The target is a 4Fe-4S dicluster domain-containing protein from a Nitrososphaeria archaeon.

Target sequence: MFNNMVSQFLSMSTWRGVPREIIPWYPTVIDELCNGCQKCFRMCPTKVYEWNEEKSVPIVRDPLKCIVGCSNCANACPTKAIMFPPIEILSSFERF

Starting minibinder sequence: GPPMSPELQKKVDEAVEAAKKKTGDDATVEAQYKNVKLQYSMVKDSKEADEAFEKAMKKNKHPAQALQRYIWELIIIAANQ

The predicted pose of the binder on its target:
């Protein structure tokens, strides 16, 4: 008999004991605001993005590779095209 | 919490398809969809959760931004109950 807590610990990725896949921390790109500079794609340490050559915008290919609490790409975006949740939502996932 | 009504489920499905079409970020939109379902299940007051959906869609014309905002609102609602 397994419960959701045991199944979550068998996940390959967790954040403070919480399965990464249930934490909605990843970038949302507003394509109308993007100027095509590629800063986000080039700087991401965990390679969350791929580049769409035809539209000159990032694709968030691997959202669950985004480091929980990291918003460096949004801070660097010259047109403010990248949105993250408020950091305060993470308190809802810290139970211990 | 109560299950999502068939009417809301249809609207969420439409928003998901619009976000996939707009962004091409299918993996991210699927993650958003899974999070909508998870967070909705944690809310006791389905009326409040349903109203939050309508507000998120009206206030956020970009469909992926609207889904992300809805997830945040559901988390806040559940935390305050």
């Amino acid at each position: 008999m397994f419960n959701n807590m045991v199944s979550q610990f068998l996940s390959m990725s967790t954040w403070r004991g919480v399965p990464r896949e249930i934490i909605p921390w990843y970038p949302t790109v507003i394509d109308e605001l993007c100027n095509g500079c590629q800063k986000c794609f080039r700087m991401c340490p965990t390679k969350v993005y791929e580049w769409n050559e035809e539209k000159s915008v990032p694709i968030v290919r691997d959202p669950l590779k985004c480091i929980v609490g990291c918003s460096n790409c949004a801070n660097a975006c010259p047109t403010k095209a990248i949105m993250f949740p408020p950091i305060e939502i993470l308190s809802s996932f810290e139970r211990f | 919490g109560p299950p999502m009504s068939p009417e809301l489920q249809k609207k969420v499905d439409e928003a998901v398809e619009a976000a996939k079409k707009k962004t091409g970020d299918d993996a991210t939109v699927e993650a958003q969809y899974k999070n909508v379902k998870l967070q909705y299940s944690m809310v006791k007051d389905s009326k409040e959760a349903d109203e939050a959906f309508e507000k998120a869609m009206k206030k956020n014309k970009h469909p992926a931004q609207a889904l992300q905002r809805y997830i945040w609102e559901l988390i806040i609602i559940a935390a305050n109950q």

Every structure and outcome here is a computer prediction, and none has been measured in the laboratory.

What happens with lysine in place of the binder's His62, a loop residue that rests on target Ile30 and hydrogen-bonds to target Asp31? The modelled interface deteriorates sharply. The binder shifts, Lys62 meets target Leu33, and binder Lys22 loses its salt bridges to target Asp31 and Glu32. A positive charge apparently cannot replace the ring's fit, even beside acidic residues.

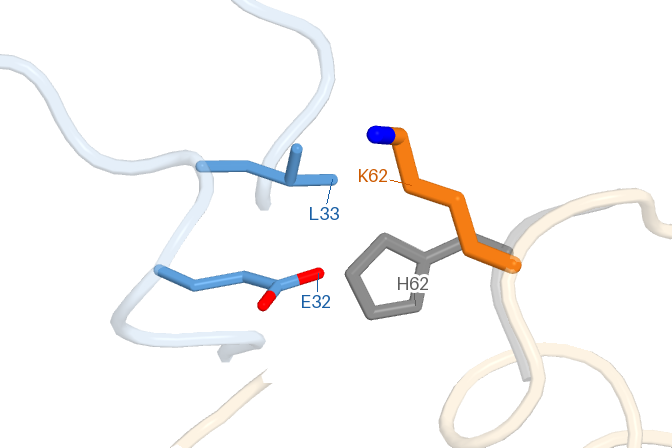
Lysine (orange) in place of His62 (gray) is shown near target Glu32 and Leu33 (blue), with the old binder laid onto the new pose. These views use one predicted model apiece and draw its polar contacts as dashes; only those that persist from model to model count as bonds in the text.

How does the binder fare with histidine in place of Gln65, which touches target Ile30, and proline in place of Gln68, which hydrogen-bonds to target Pro24's backbone? The modelled interface deteriorates severely, and the binder cannot be placed reliably. Proline probably disrupts helix 4, though histidine may contribute.

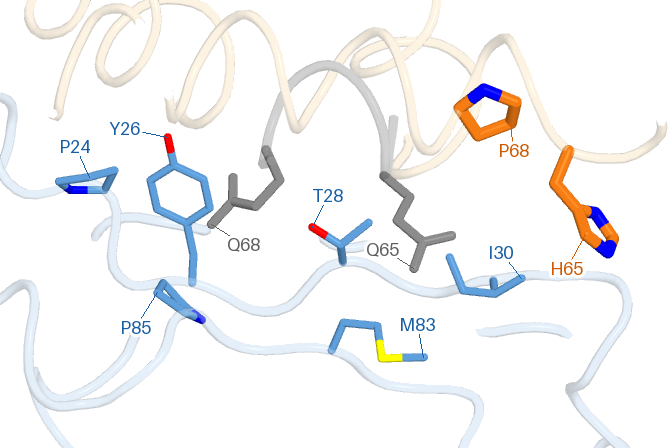
Histidine in place of Gln65 and proline in place of Gln68 are overlaid on the earlier pose near target Pro24 and Ile30.

What about aspartate in place of Asn35, which meets target Pro24 from helix 2, and tyrosine in place of Ile76, a helix 4 residue with no steady partner? The modelled interface improves, and both edits are carried forward. Asp35 keeps the proline contact and also touches and hydrogen-bonds to target Tyr26, while Tyr76 reaches target Ile89. The new hydrogen bond, the added hydrophobic cover or both could be responsible.

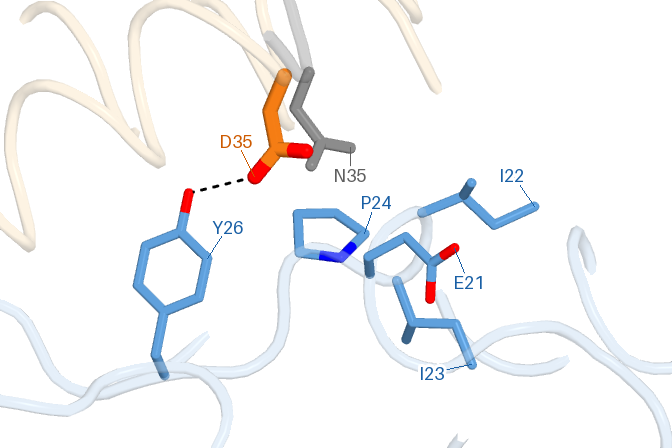
Aspartate in place of Asn35 is shown with target Pro24 and Tyr26.

What follows from tyrosine in place of Asn60, a binder loop residue with no lasting target contact? The modelled interface improves, making this the best design so far. Tyr60 finds no steady partner either, but binder Gln32 and Gln68 gain hydrogen bonds to target Thr28, and Gln68 also bonds to target Met83's backbone. The benefit seems indirect, perhaps through the way the loop seats the helices.

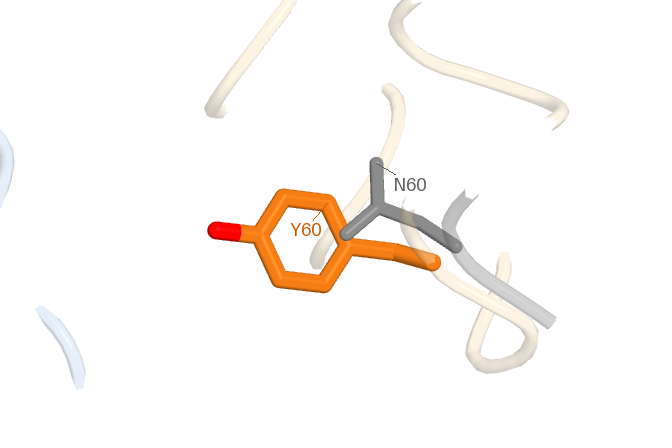
Tyrosine in place of Asn60 is shown with no target residue near enough to draw.

What does glutamine do in place of Ala31, which lies against target Tyr26 and hydrogen-bonds to it through the binder's backbone? The modelled interface holds level, and the edit is set aside. Gln31 reaches from helix 2 to target Pro63 and Leu64 and bonds to target Glu21's backbone. Losses elsewhere, including the hydrogen bonds to target Thr28, may cancel these gains.

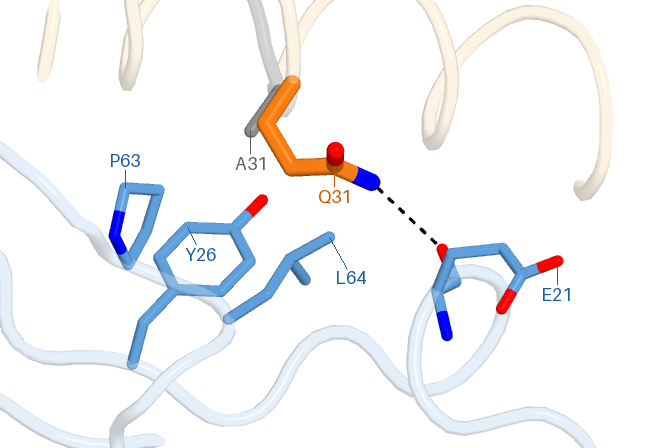
Glutamine in place of Ala31 appears among target Glu21, Tyr26, Pro63 and Leu64.

How does helix 4 respond to methionine in place of Ile71, which sits on target Pro24, and tyrosine in place of Ala79, which grazes target Ser92? The modelled interface deteriorates greatly. Met71 retains the proline contact and Tyr79 lies against target Ser92 and Arg95, so the contacts do not explain the decline.

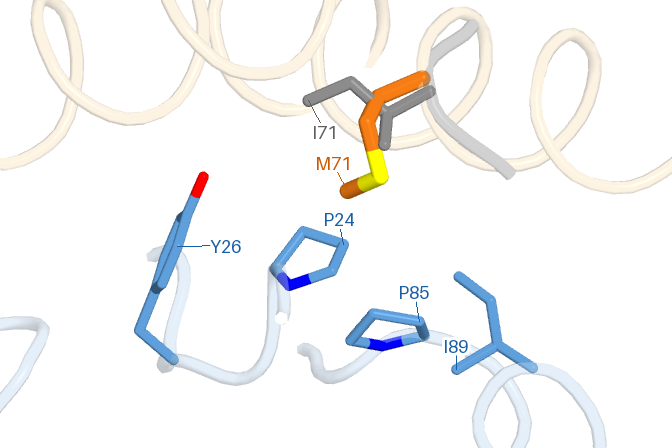
Methionine in place of Ile71 is shown near target Pro24, Pro85 and Ile89.

Binder Thr28 touches target Tyr26 and Val60 and bonds to the valine's backbone. What comes of aspartate in place of Thr28, together with glutamine in place of Ala31 beside that same tyrosine? The modelled interface improves, and both edits stay. Asp28 keeps only its packing against target Val60, Gln31 repeats its earlier contacts, and binder Asp25 gains a salt bridge to target Arg61. Since glutamine alone made little difference, aspartate seems to matter, alone or in partnership, perhaps by favoring that bridge.

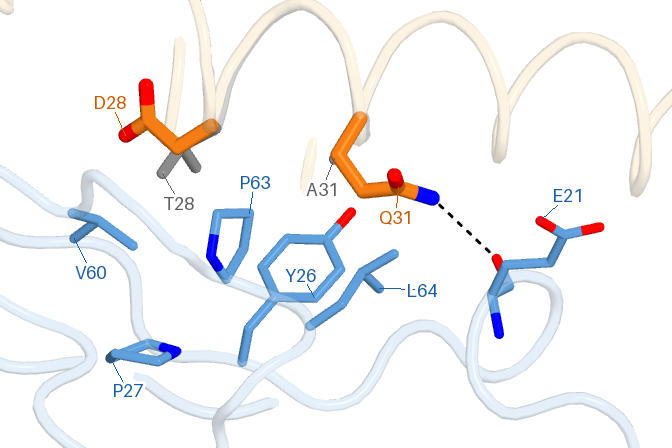
Aspartate in place of Thr28 and glutamine in place of Ala31 appear with target Tyr26, Val60 and Pro63.

What of aspartate in place of Lys21, which brushes target Lys55, and phenylalanine in place of Gln39, which just reaches target Ile22 and Phe93? The modelled interface is little changed, and neither edit is kept. Asp21's backbone bonds to target Lys55, and Phe39 settles against target Pro24 and Phe93. Reduced contact with target Tyr26 may offset these additions.

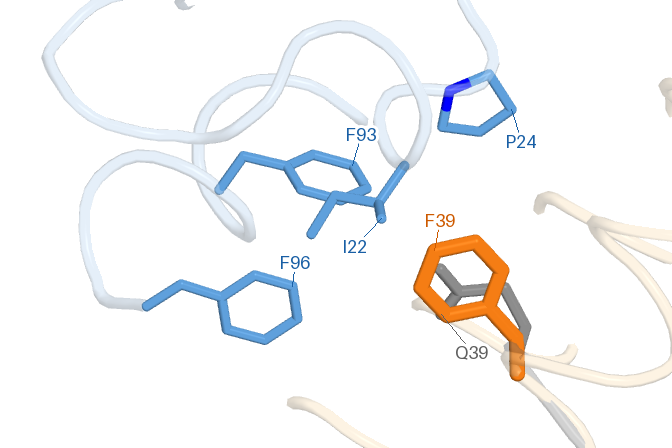
Phenylalanine in place of Gln39 is shown with target Ile22, Pro24 and Phe93.

How does a mutant do with asparagine in place of His62, the partner of target Ile30 and Asp31, and leucine in place of Ala79, which skims target Ser92? Its modelled interface deteriorates steeply. Asn62 trades both partners for a hydrogen bond to target Glu32, while Leu79 rests on the serine. Losing histidine is a plausible cause, as is bulk at binder position 79.

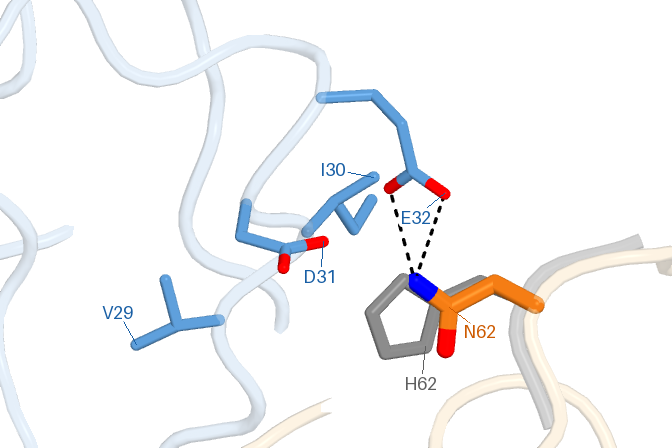
Asparagine in place of His62 appears beside target Ile30, Asp31 and Glu32.

What results from asparagine in place of Asp25, which touches target Ile59 and pairs with target Arg61, and phenylalanine in place of Leu38, which meets target Ile22? The modelled interface stays about even, so the best design so far stands. Asn25 exchanges the salt bridge for a hydrogen bond to target Val60's backbone, and Phe38 keeps leucine's contact. The binder's loop appears to accept either polar link.

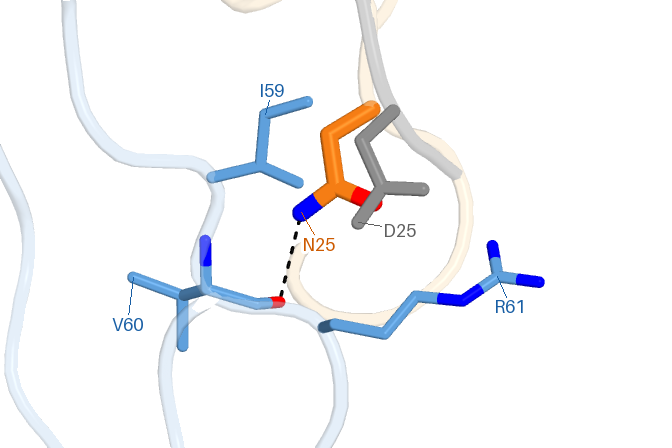
Asparagine in place of Asp25 is shown with target Ile59, Val60 and Arg61.

What about lysine in place of Ala18, without a steady contact in helix 1, and histidine in place of Asp35, which engages target Pro24 and Tyr26? There is little change in the modelled interface, and both edits are dropped. Lys18 finds no partner. His35 preserves the hydrogen bond to target Tyr26, touches target Ile22 and takes over binder Gln31's bond to target Glu21, which suggests an even exchange.

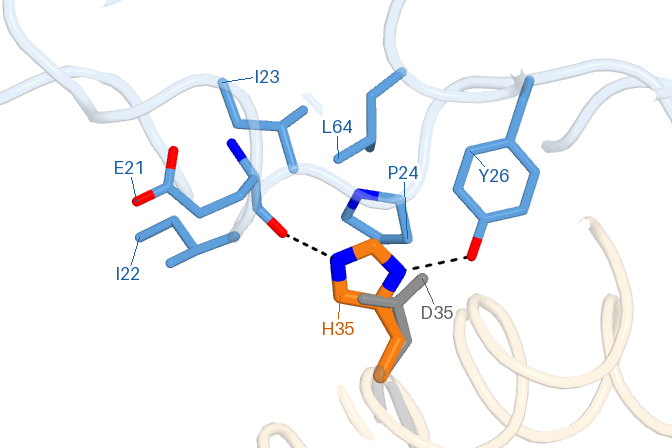
Histidine in place of Asp35 appears with target Glu21, Ile22, Pro24 and Tyr26.

Binder Gln68 hydrogen-bonds to target Thr28 and Met83 and lies along target Met83, Phe84 and Pro85. What happens with arginine in place of Gln68 and glutamate in place of Asp35, the partner of target Tyr26? A large deterioration of the modelled interface follows. Arg68 holds only target Thr28, Glu35 scarcely reaches target Pro24 and Tyr26, and the binder shifts, losing salt bridges to target Asp31 and Arg61. The longer side chains may not fit the original seating.

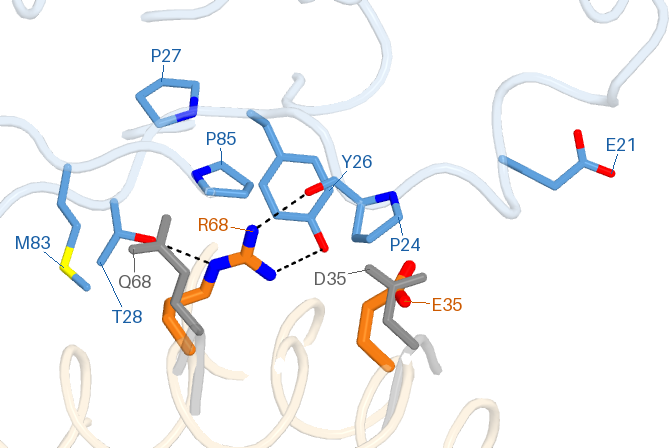
Arginine in place of Gln68 and glutamate in place of Asp35 are shown near target Tyr26, Thr28 and Met83.

What is the effect of leucine in place of Asp35, hydrogen-bonded to target Tyr26, and valine in place of Trp72, which covers target Pro85, Pro86 and Ile89? The modelled interface deteriorates. Leu35 touches target Ile22, Pro24 and Tyr26 but cannot make the hydrogen bond, and Val72 meets tryptophan's partners with a smaller side chain. Either sacrifice could account for the result.

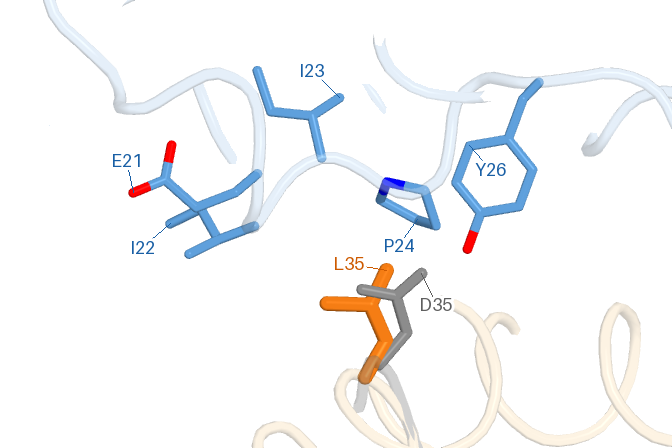
Leucine in place of Asp35 appears with target Ile22, Pro24 and Tyr26.

Binder Gln32 and Asp35 both touch and hydrogen-bond to target Tyr26, the former through its backbone. What comes of valine in place of Gln32 and asparagine in place of Asp35? This mutant's modelled interface deteriorates. Val32 keeps only the packing, Asn35 bonds to target Tyr26 and Glu21, and binder Gln68 loses its hydrogen bonds. Disturbance of this wider polar network may be the cost.

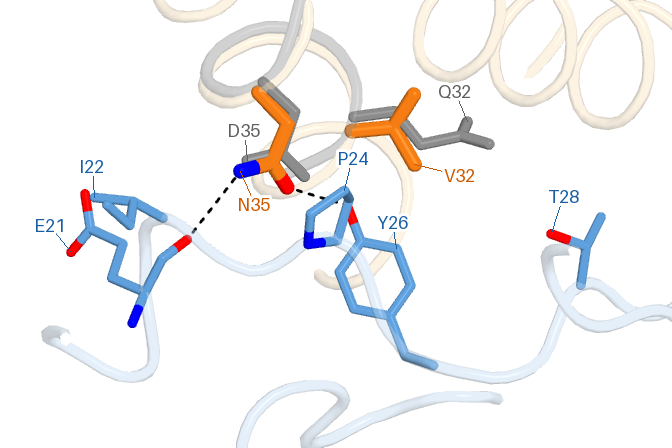
Valine in place of Gln32 and asparagine in place of Asp35 are shown with target Glu21, Tyr26 and Thr28.

How about methionine in place of Lys21, lightly touching target Lys55, and arginine in place of Gln68, which links target Thr28 and Met83? The modelled interface deteriorates. Met21 has no steady contact, while Arg68 bonds to target Thr28 and the backbones of target Pro24 and Tyr26. As before, arginine abandons the target's Met83 to Pro85 stretch, which may outweigh its new bonds.

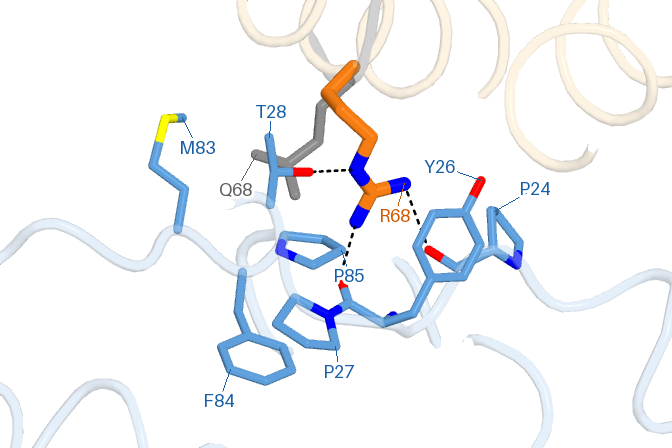
Arginine in place of Gln68 appears among target Pro24, Tyr26, Thr28 and Met83.

What does asparagine do in place of Ala64, a helix 4 residue in faint contact with target Thr28? The modelled interface deteriorates drastically, leaving no dependable placement for the binder. This position may have room only for a small side chain, or may rely on alanine's preference for helices.

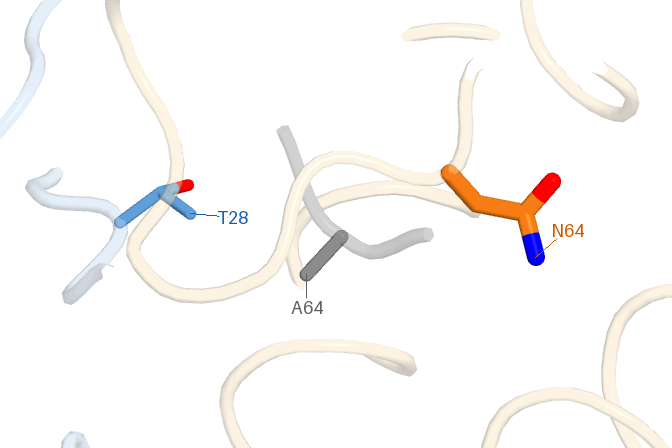
Asparagine in place of Ala64 is overlaid on the earlier pose beside target Thr28.

What follows from glutamate in place of Gln68, bonded to target Thr28 and Met83, and tyrosine in place of Trp72, lying on target Pro85, Pro86 and Ile89? The modelled interface deteriorates heavily, and no trustworthy arrangement emerges. Glutamate cannot donate glutamine's hydrogen bond to a backbone carbonyl, a likely cause, although the smaller aromatic ring may share the blame.

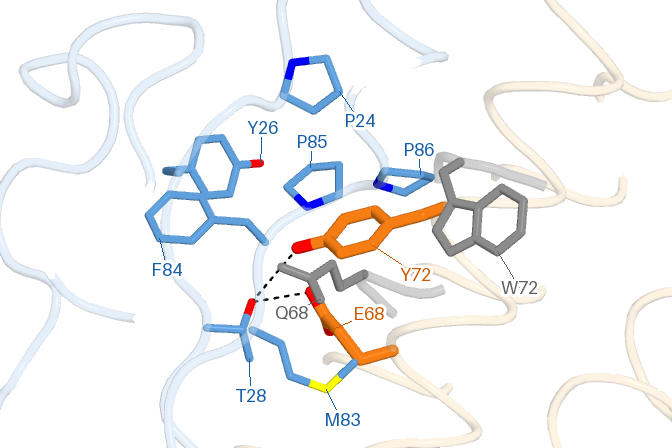
Glutamate in place of Gln68 and tyrosine in place of Trp72 are shown with target Thr28, Met83, Pro85 and Pro86.

The best design overall is the seventh mutant, carrying Asp28, Gln31, Asp35, Tyr60 and Tyr76. Its modelled interface is confidently predicted and greatly improved over the start.

Final sequence: GPPMSPELQKKVDEAVEAAKKKTGDDADVEQQYKDVKLQYSMVKDSKEADEAFEKAMKKYKHPAQALQRYIWELIYIAANQ

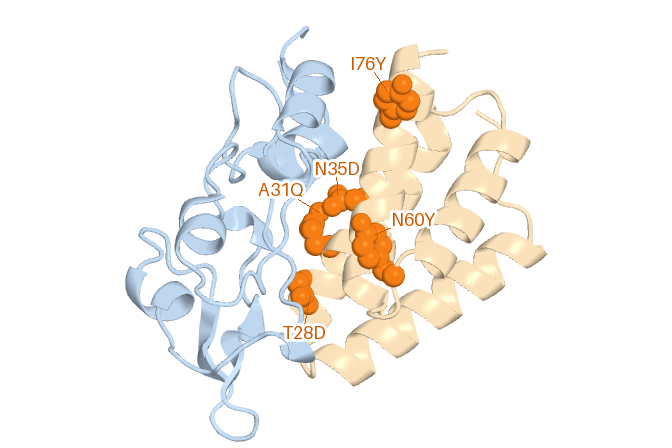
The whole complex shows the target in pale blue and the binder in pale orange, with side chains that differ from the start as orange spheres.

The predictions favor a binder that surrounds target Pro24 and Tyr26 with polar side chains able to pack as well as hydrogen-bond: Gln31, Gln32 and Asp35, with histidine tolerated at 35. Binder Ile71, Trp72, Ile75 and Tyr76 supply hydrophobic cover for target Pro24, Pro85, Pro86, Ile89 and Phe93, while binder Gln68 links target Thr28 to Met83. Binder His62 and Lys22 suit the target's Ile30 to Glu32 stretch, and binder Asp25 and Asp28 suit the surface around target Val60 and Arg61. Binder Tyr60 appears to help indirectly.

The predictions argue against lysine at binder position 62 and asparagine at 64. With less certainty, because those edits came in pairs, they also discourage replacing binder Gln68, shrinking Trp72, enlarging Ala79 or giving up position 35's hydrogen bond to target Tyr26.